A binder for this site on DarP, the dual-action ribosomal maturation protein of Betaproteobacteria, faced a mixed chemical problem. The largely helical surface combined small nonpolar side chains, which offer little area to bury, with arginines and glutamates, which are costly to strip of water unless they find polar partners.

Target sequence: MTTADNDTDLPLSKTRRKQAMAELQSLGEELAGLSADRLKKIDLPESLADALRQVQRMTRTDEARRRQMQYIGRLMRDIDPAPIREVLAAARGDSAVETARMHRLERLREAILADERALGEIASEFPGADLQHLRALRRAALKEQATGKPPRSYRALFRALRELAGENASETADTDSDAPDDDADEHSA

Starting minibinder: SFERLSARTIERLRREGVDLSEAYEAYRVLRARSAGLRDITDEDLLVLFEAAVRDPASVDPFFA

Structure prediction before any mutation:
Amino acid sequence: MTTADNDTDLPLSKTRRKQAMAELQSLGEELAGLSADRLKKIDLPESLADALRQVQRMTRTDEARRRQMQYIGRLMRDIDPAPIREVLAAARGDSAVETARMHRLERLREAILADERALGEIASEFPGADLQHLRALRRAALKEQATGKPPRSYRALFRALRELAGENASETADTDSDAPDDDADEHSA
Amino acid sequence: SFERLSARTIERLRREGVDLSEAYEAYRVLRARSAGLRDITDEDLLVLFEAAVRDPASVDPFFA
Repeated sequence: MTTADNDTDLPLSKTRRKQAMAELQSLGEELAGLSADRLKKIDLPESLADALRQVQRMTRTDEARRRQMQYIGRLMRDIDPAPIREVLAAARGDSAVETARMHRLERLREAILADERALGEIASEFPGADLQHLRALRRAALKEQATGKPPRSYRALFRALRELAGENASETADTDSDAPDDDADEHSA
Repeated sequence: SFERLSARTIERLRREGVDLSEAYEAYRVLRARSAGLRDITDEDLLVLFEAAVRDPASVDPFFA
């Protein structure tokens, strides 16, 4: 077995050092987007944890927020990023799964609105579905769209589909306010 | 299209230090896992791919 111990100790170029600093700044922005509960699980220096909590209370257009993010970026230079990357990777996985599930439900809602025959697929996939209720929501949502009224039934249709998907996934956790508040986030084709 | 989004994601991951062969393998595995699922789209696969390339187990709940 040949020794490779005198391997490549390649020094970082100026360009790669600048890229490394930009990546730390990007990690700081991602940390600022995590929930407070996830942040508590990371062993962060007190100054960084305080700065992140402060940023999370600011509006995104706040000029003070921009200055605070610069400060957070400087603090990130003095810490080991590996534990942070691990927590962010886990959060990315959780977010990706939820995003994919929500996108599928949104497409299903649009299919139902476009063609009532899509309800047959619901009956096949979710045998306990109340198709009469879904049909009524479909009609009401189409009427709202045609008359320019608030999209109450449109949103209710999504919630009904999510409940069906949650029953199929067998998750019945306490859900006091789990409906999406914003349906302006449309497709991503 | 799917190919444009996939290429953009792969280029970003390459800049983050991900080997292209590992990225392509993660994508291939993800497509195979989804082969029997109804109503899964390329958009779903792209969303899951970004997470799966770094941690394949992180997306297991989607397929459960």

All structures were modeled, and every effect on binding was a computed estimate that no experiment had checked. Below, positions 1 to 64 refer to the binder and higher numbers to the target. Each candidate was made from, and compared with, the best design up to that point, called the parent.

In the starting model, binder V47, L48 and F62 covered the target helix from A96 to R101, and P61 had a backbone hydrogen bond with R101. D44 in helix 3 formed a salt bridge with target R107. In the preceding loop, D39 paired with R104 and had a backbone hydrogen bond with R107, against which T41 also rested.

The first candidate carried V59→Y and P61→Q, both in helix 4, and the predicted effect was negative. V59 had only grazed target V97, while P61 had supplied the backbone bond with R101. The candidate could not be placed reliably on the target, so its contacts were unknown. A bulky ring at 59 or a flexible polar residue at 61 could have been responsible.

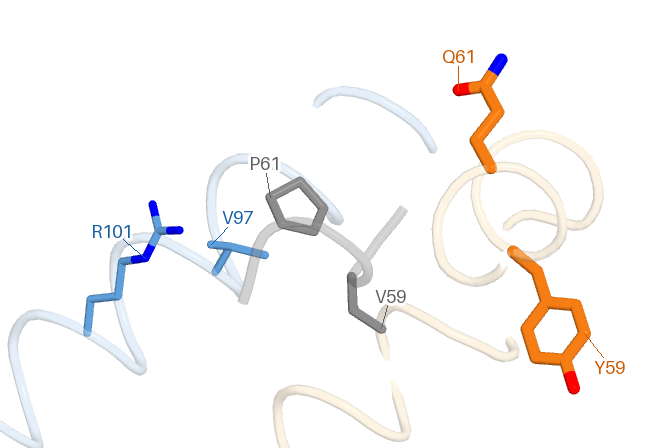
V59→Y and P61→Q overlaid on the parent's pose near target V97 and R101, with old side chains in gray, new ones in orange and target residues in blue. Dashes in these pictures mark polar contacts in a single prediction; the text counts only contacts that most of the models share.

With D44→E and P61→F, predicted affinity rose. The longer acid kept the salt bridge with target R107 and reached A100. The phenylalanine preserved the backbone bond with R101 and lay against E98 and R101, whose methylene groups can support a ring. The binder also shifted: V47 gained target V97 and R54 gained A90, while T41 lost R107 and L48 lost A96 and A100. Neither substitution could be credited alone, and both passed into the new parent.

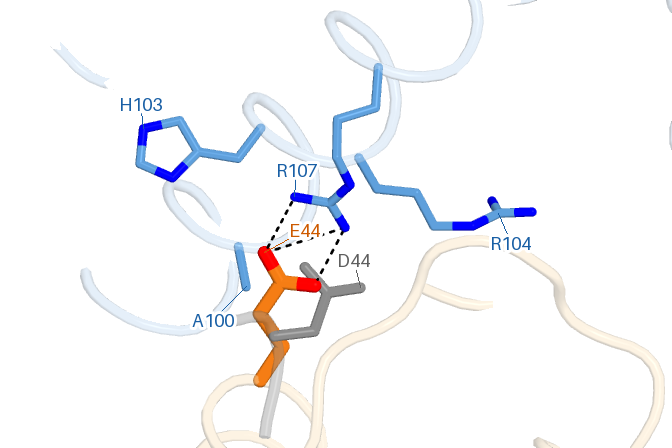
D44→E beside target A100, H103, R104 and R107.

F61→L together with A64→V was predicted to be neutral. Leucine gave up the ring's packing and the backbone bond, merely brushing target R101 and A165. At the binder's C terminus, valine skimmed A165 and G166, much as alanine had skimmed A165. This suggested that the ring at 61 was dispensable, unless the valine was compensating. The parent was kept.

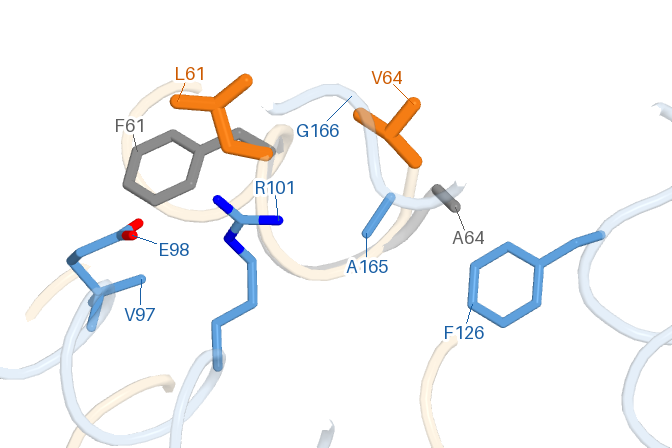
F61→L and A64→V with target V97, E98, R101, F126, A165 and G166.

The loop substitutions R38→H and I40→D sent computed binding sharply down. R38 had formed a salt bridge with target E121 and a backbone hydrogen bond with R104, whereas I40 had scarcely met R107. No dependable pose emerged. Histidine, shorter and mostly uncharged, probably could not replace the ion pair, although a new charge at 40 may also have disturbed the loop.

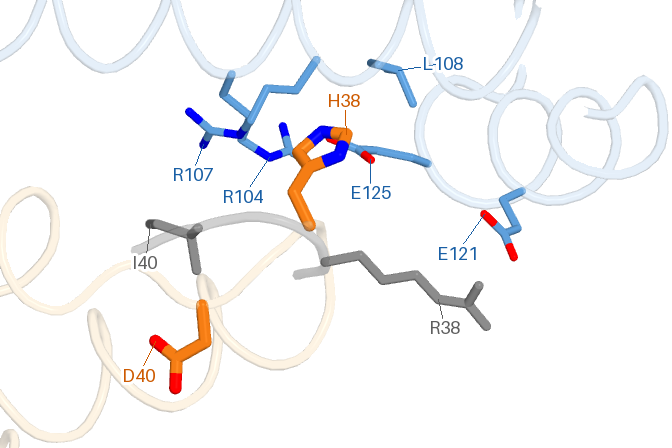
R38→H and I40→D overlaid on the parent's pose, with target R104, R107, L108, E121 and E125.

D39→G in the loop and S58→A in helix 4 were expected to help. Their own contacts were unchanged: glycine kept the backbone bond with target R107, and alanine, like serine, lightly touched D94 and V97. The gains appeared nearby, where binder L37 settled against E125 and I40 against R104. Glycine's conformational freedom may have let the loop fit more closely, though its effect was not separated from that of A58. This candidate became the parent.

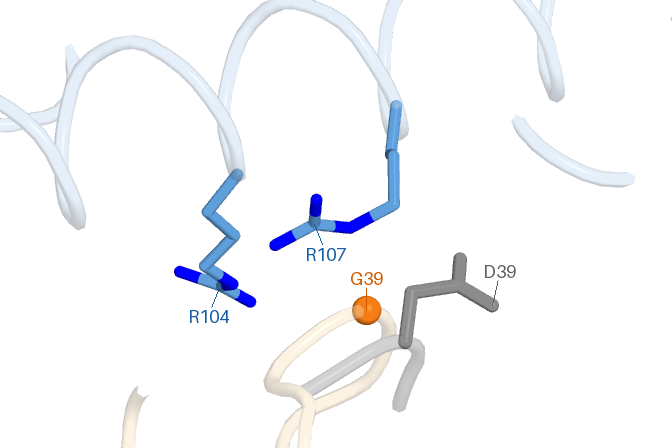
D39→G next to target R104 and R107.

Combining I40→N with F61→R was predicted to be strongly deleterious. I40 had lain against target R104, and F61 against E98, R101 and A169; where their replacements would sit was uncertain. Asparagine plausibly made a poorer partner for the aliphatic stem of R104, and arginine at 61 would have brought positive charge near R101.

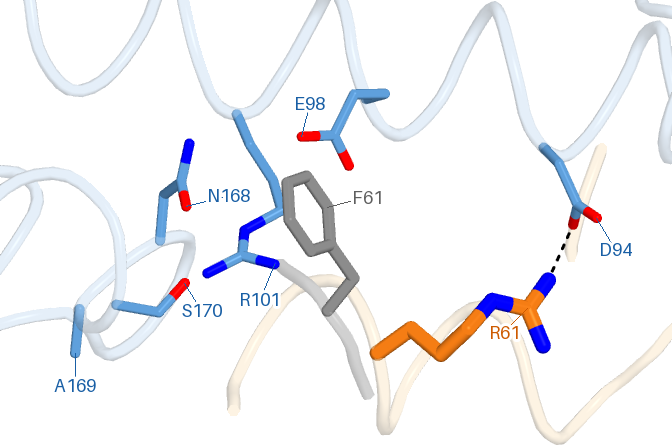
F61→R among target D94, E98, R101, N168, A169 and S170.

For L37→F, E44→D and L48→K, predicted affinity fell steeply. In the parent, L37 had contacted target E125, E44 had engaged A100 and R107, and L48 had covered V97. The candidate had no trustworthy pose. Because aspartate at 44 had already paired with R107 in the starting design, the likelier causes were a charged lysine facing nonpolar V97 or a rigid ring crowding the loop.

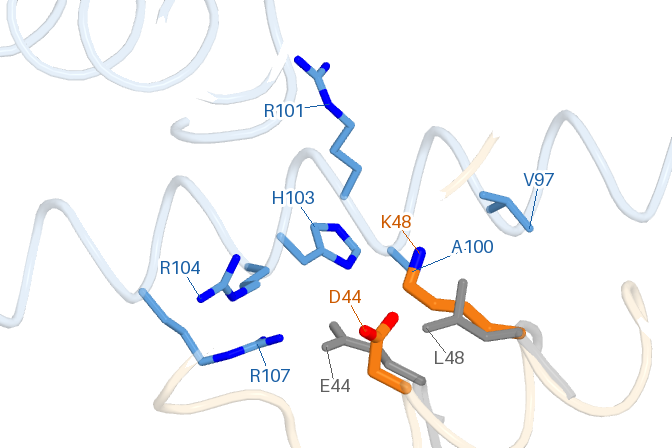
E44→D and L48→K overlaid on the parent's pose, near target V97, A100, R104 and R107.

Computed binding went down with G39→L and R54→L. L39 retained the backbone bond with target R107 and added packing against R107 and L108, while L54 in helix 3 met A89 and A90 as the arginine had. Elsewhere, binder A51 gained G93, F62 gained V97 and A64 lost A165. These mostly added contacts did not explain the decline; losing glycine's flexibility was one possible cost.

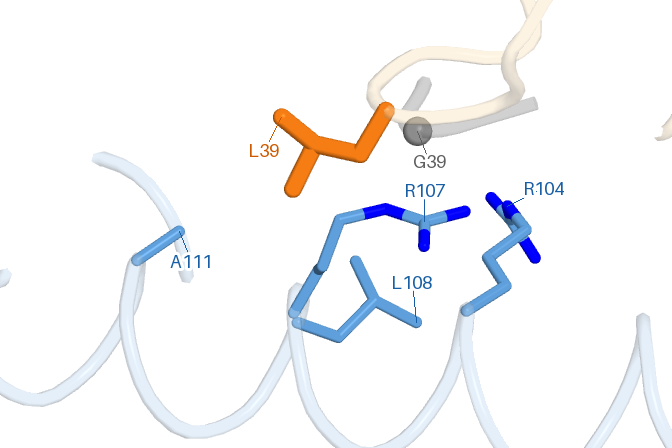
G39→L with target R104, R107, L108 and A111.

The next candidate combined T41→E, E44→D and F61→P, and the predicted effect was positive. In the loop, E41 rested against target R107, which threonine had hardly reached. D44 kept both the A100 contact and the R107 salt bridge, and P61 kept the backbone bond with R101 while surrendering the ring's packing. An extra acid near the target's arginines was a plausible benefit, although E41 formed no modeled salt bridge and was not tested alone. All three were carried forward, returning 44 and 61 to their starting residues.

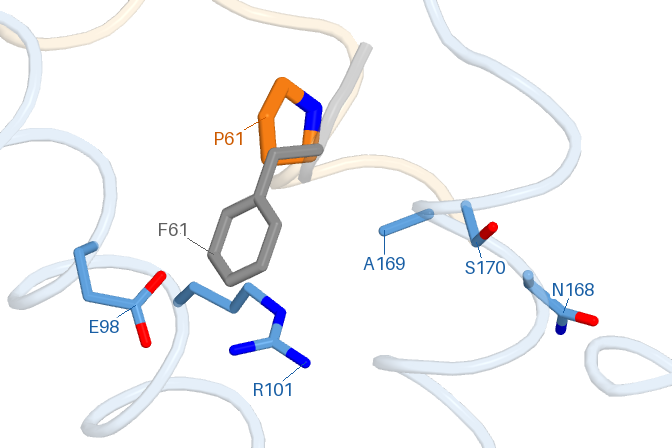
F61→P beside target E98, R101, N168, A169 and S170.

L37→R, R54→W and F62→E were expected to hurt badly. F62 had packed against target A100, R101 and R104, and the glutamate replacing it held no stable contact. R37 turned leucine's contact with E125 into a salt bridge but came close to the like charge of R104. W54 lay on E86 and A89 instead of A89 and A90. The binder shifted, bringing its R38 onto L108, D55 onto A90 and R8 near target R92. Lost aromatic packing and repulsion between arginines probably both contributed.

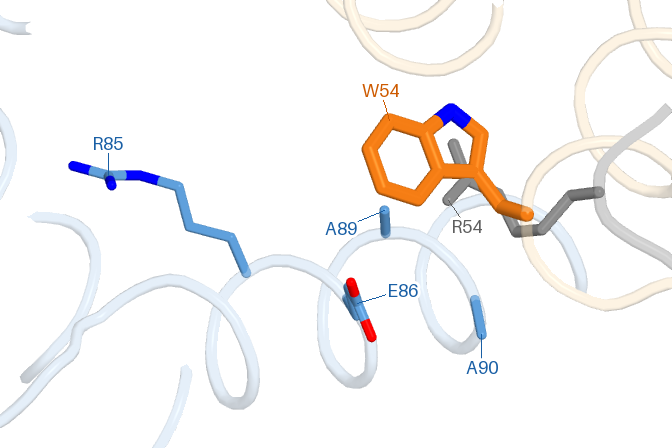
R54→W with target R85, E86, A89 and A90.

Predicted affinity also fell a long way with I40→E and R54→F. The parent's I40 had leaned on target R104, and its R54 on A89 and A90, but the candidate's placement was unresolved. An acid beside R104 might have looked attractive, yet, like aspartate and asparagine before it, this polar replacement accompanied a large loss. That pointed to a nonpolar role for position 40, without clearing the ring at 54.

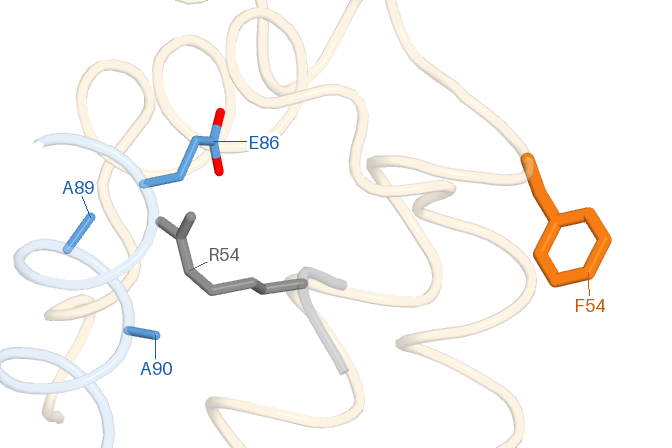
R54→F overlaid on the parent's pose, facing target E86, A89 and A90.

The pair L37→R and D44→R had a strongly negative predicted effect. It removed the leucine that contacted target E125 and the acid that met A100 and R107, and left no credible pose. Reversing the charge at 44 would have set arginine against arginine, and R37 may again have approached R104.

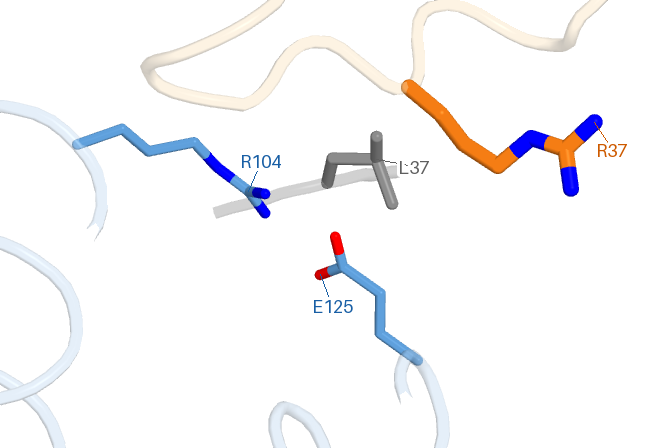
L37→R overlaid on the parent's pose, with target R104 and E125.

R38→K, R54→K and A64→Y were predicted to be deleterious. K38 kept the backbone bond with target R104 and still touched E121, but lost arginine's salt bridge there and its packing against I122. K54 only grazed A89, where R54 had covered A89 and A90. Y64 left alanine's contact with F126 for glancing ones with A165, G166 and N168. Conserving charge apparently did not replace arginine's reach and flat guanidinium group, though the tyrosine may have shared the cost.

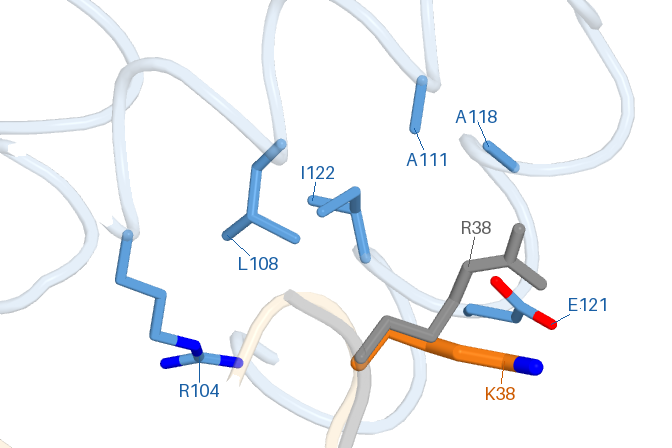
R38→K among target R104, L108, A111, A118, E121 and I122.

Computed binding dropped heavily with L37→D, R38→I and D60→A. The first two positions had held target E125, R104, E121 and I122 between them, whereas D60 had no lasting contact. The new contacts could not be established. Aspartate at 37 would have faced the like charge of E125, and isoleucine at 38 could not form an ion pair with E121, making the loop the likelier source of the loss.

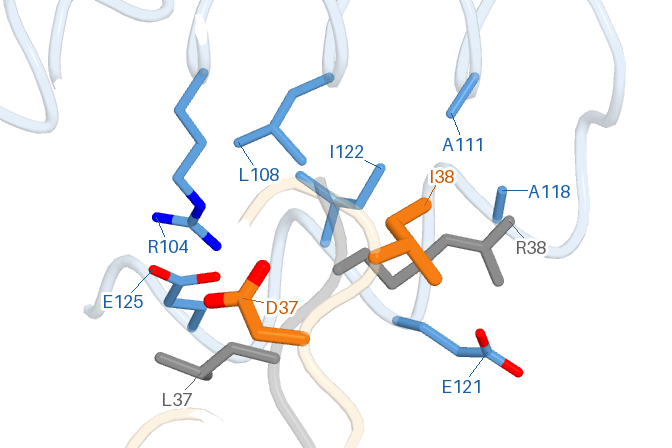
L37→D and R38→I overlaid on the parent's pose, near target R104, E121, I122 and E125.

A candidate bearing R38→Y, D44→L and A57→L was expected to bind far more weakly. A57 had made no consistent contact, but R38 and D44 had provided the salt bridges to target E121 and R107. No reliable arrangement was found. Uncharged replacements presumably left both target charges without their partners, a cost that added hydrophobic bulk did not repay.

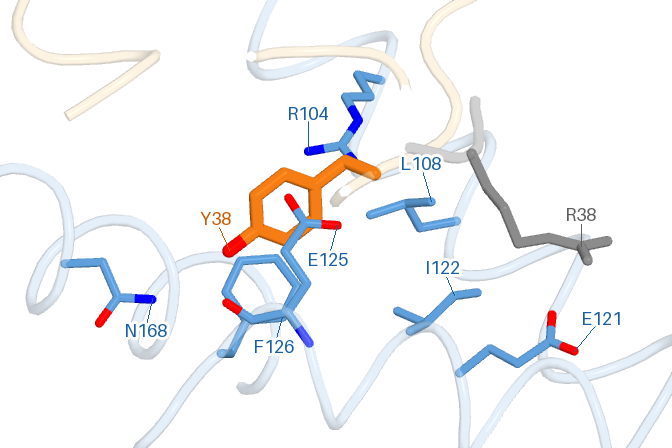
R38→Y overlaid on the parent's pose, with target R104, L108, E121, I122 and E125.

E41→L with D44→S was predicted to be severely deleterious. Both acids had contacted target R107, and D44 had also touched A100. The model gave no firm placement, but neither leucine nor serine could have balanced the arginine's charge, which fitted the other losses seen when position 44 ceased to be acidic.

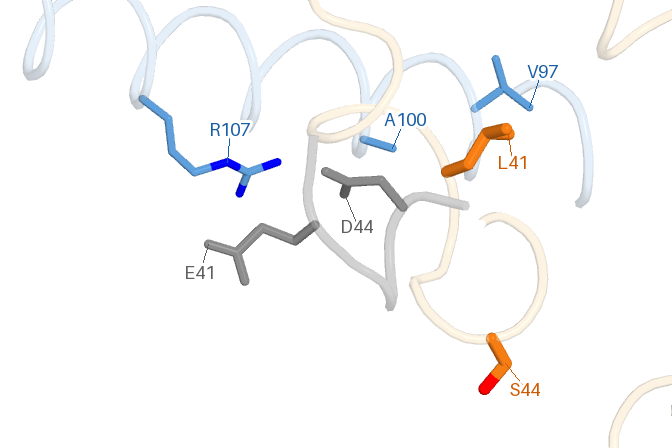
E41→L and D44→S overlaid on the parent's pose, beside target V97, A100 and R107.

The best design overall was the parent produced by T41→E, E44→D and F61→P. It differed from the start by D39→G, T41→E and S58→A, its predicted binding was far better, and its interface was modeled with confidence.

Final sequence: SFERLSARTIERLRREGVDLSEAYEAYRVLRARSAGLRGIEDEDLLVLFEAAVRDPAAVDPFFA

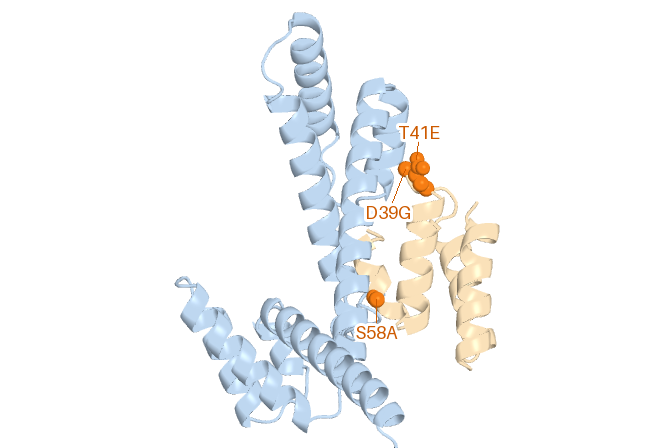
The final complex, with the target in pale blue, the binder in pale orange and the side chains that differ from the start as orange spheres.

Since substitutions always came in groups, the preferences at single positions remained inferences. The predictions favored two salt bridges of opposite polarity: an arginine at binder 38 reaching target E121, and an acid at 44, either aspartate or glutamate, facing R107. Around these they favored leucine at 37 against E125, glycine at 39, a nonpolar side chain at 40 along R104, and glutamate at 41 beside R107. Hydrophobic V47, L48 and F62 covered target A96, V97 and A100, with F62 extending to R101 and R104. At the edges, R54 lay on A89 and A90 and a small A64 on F126, while position 61 accommodated proline, phenylalanine or leucine.

The predictions disfavored removing either salt bridge, placing polar or charged residues at 40, 48 or 62, and adding positive charge near the target's arginines. Larger side chains and extra contacts were not in themselves enough to raise computed binding.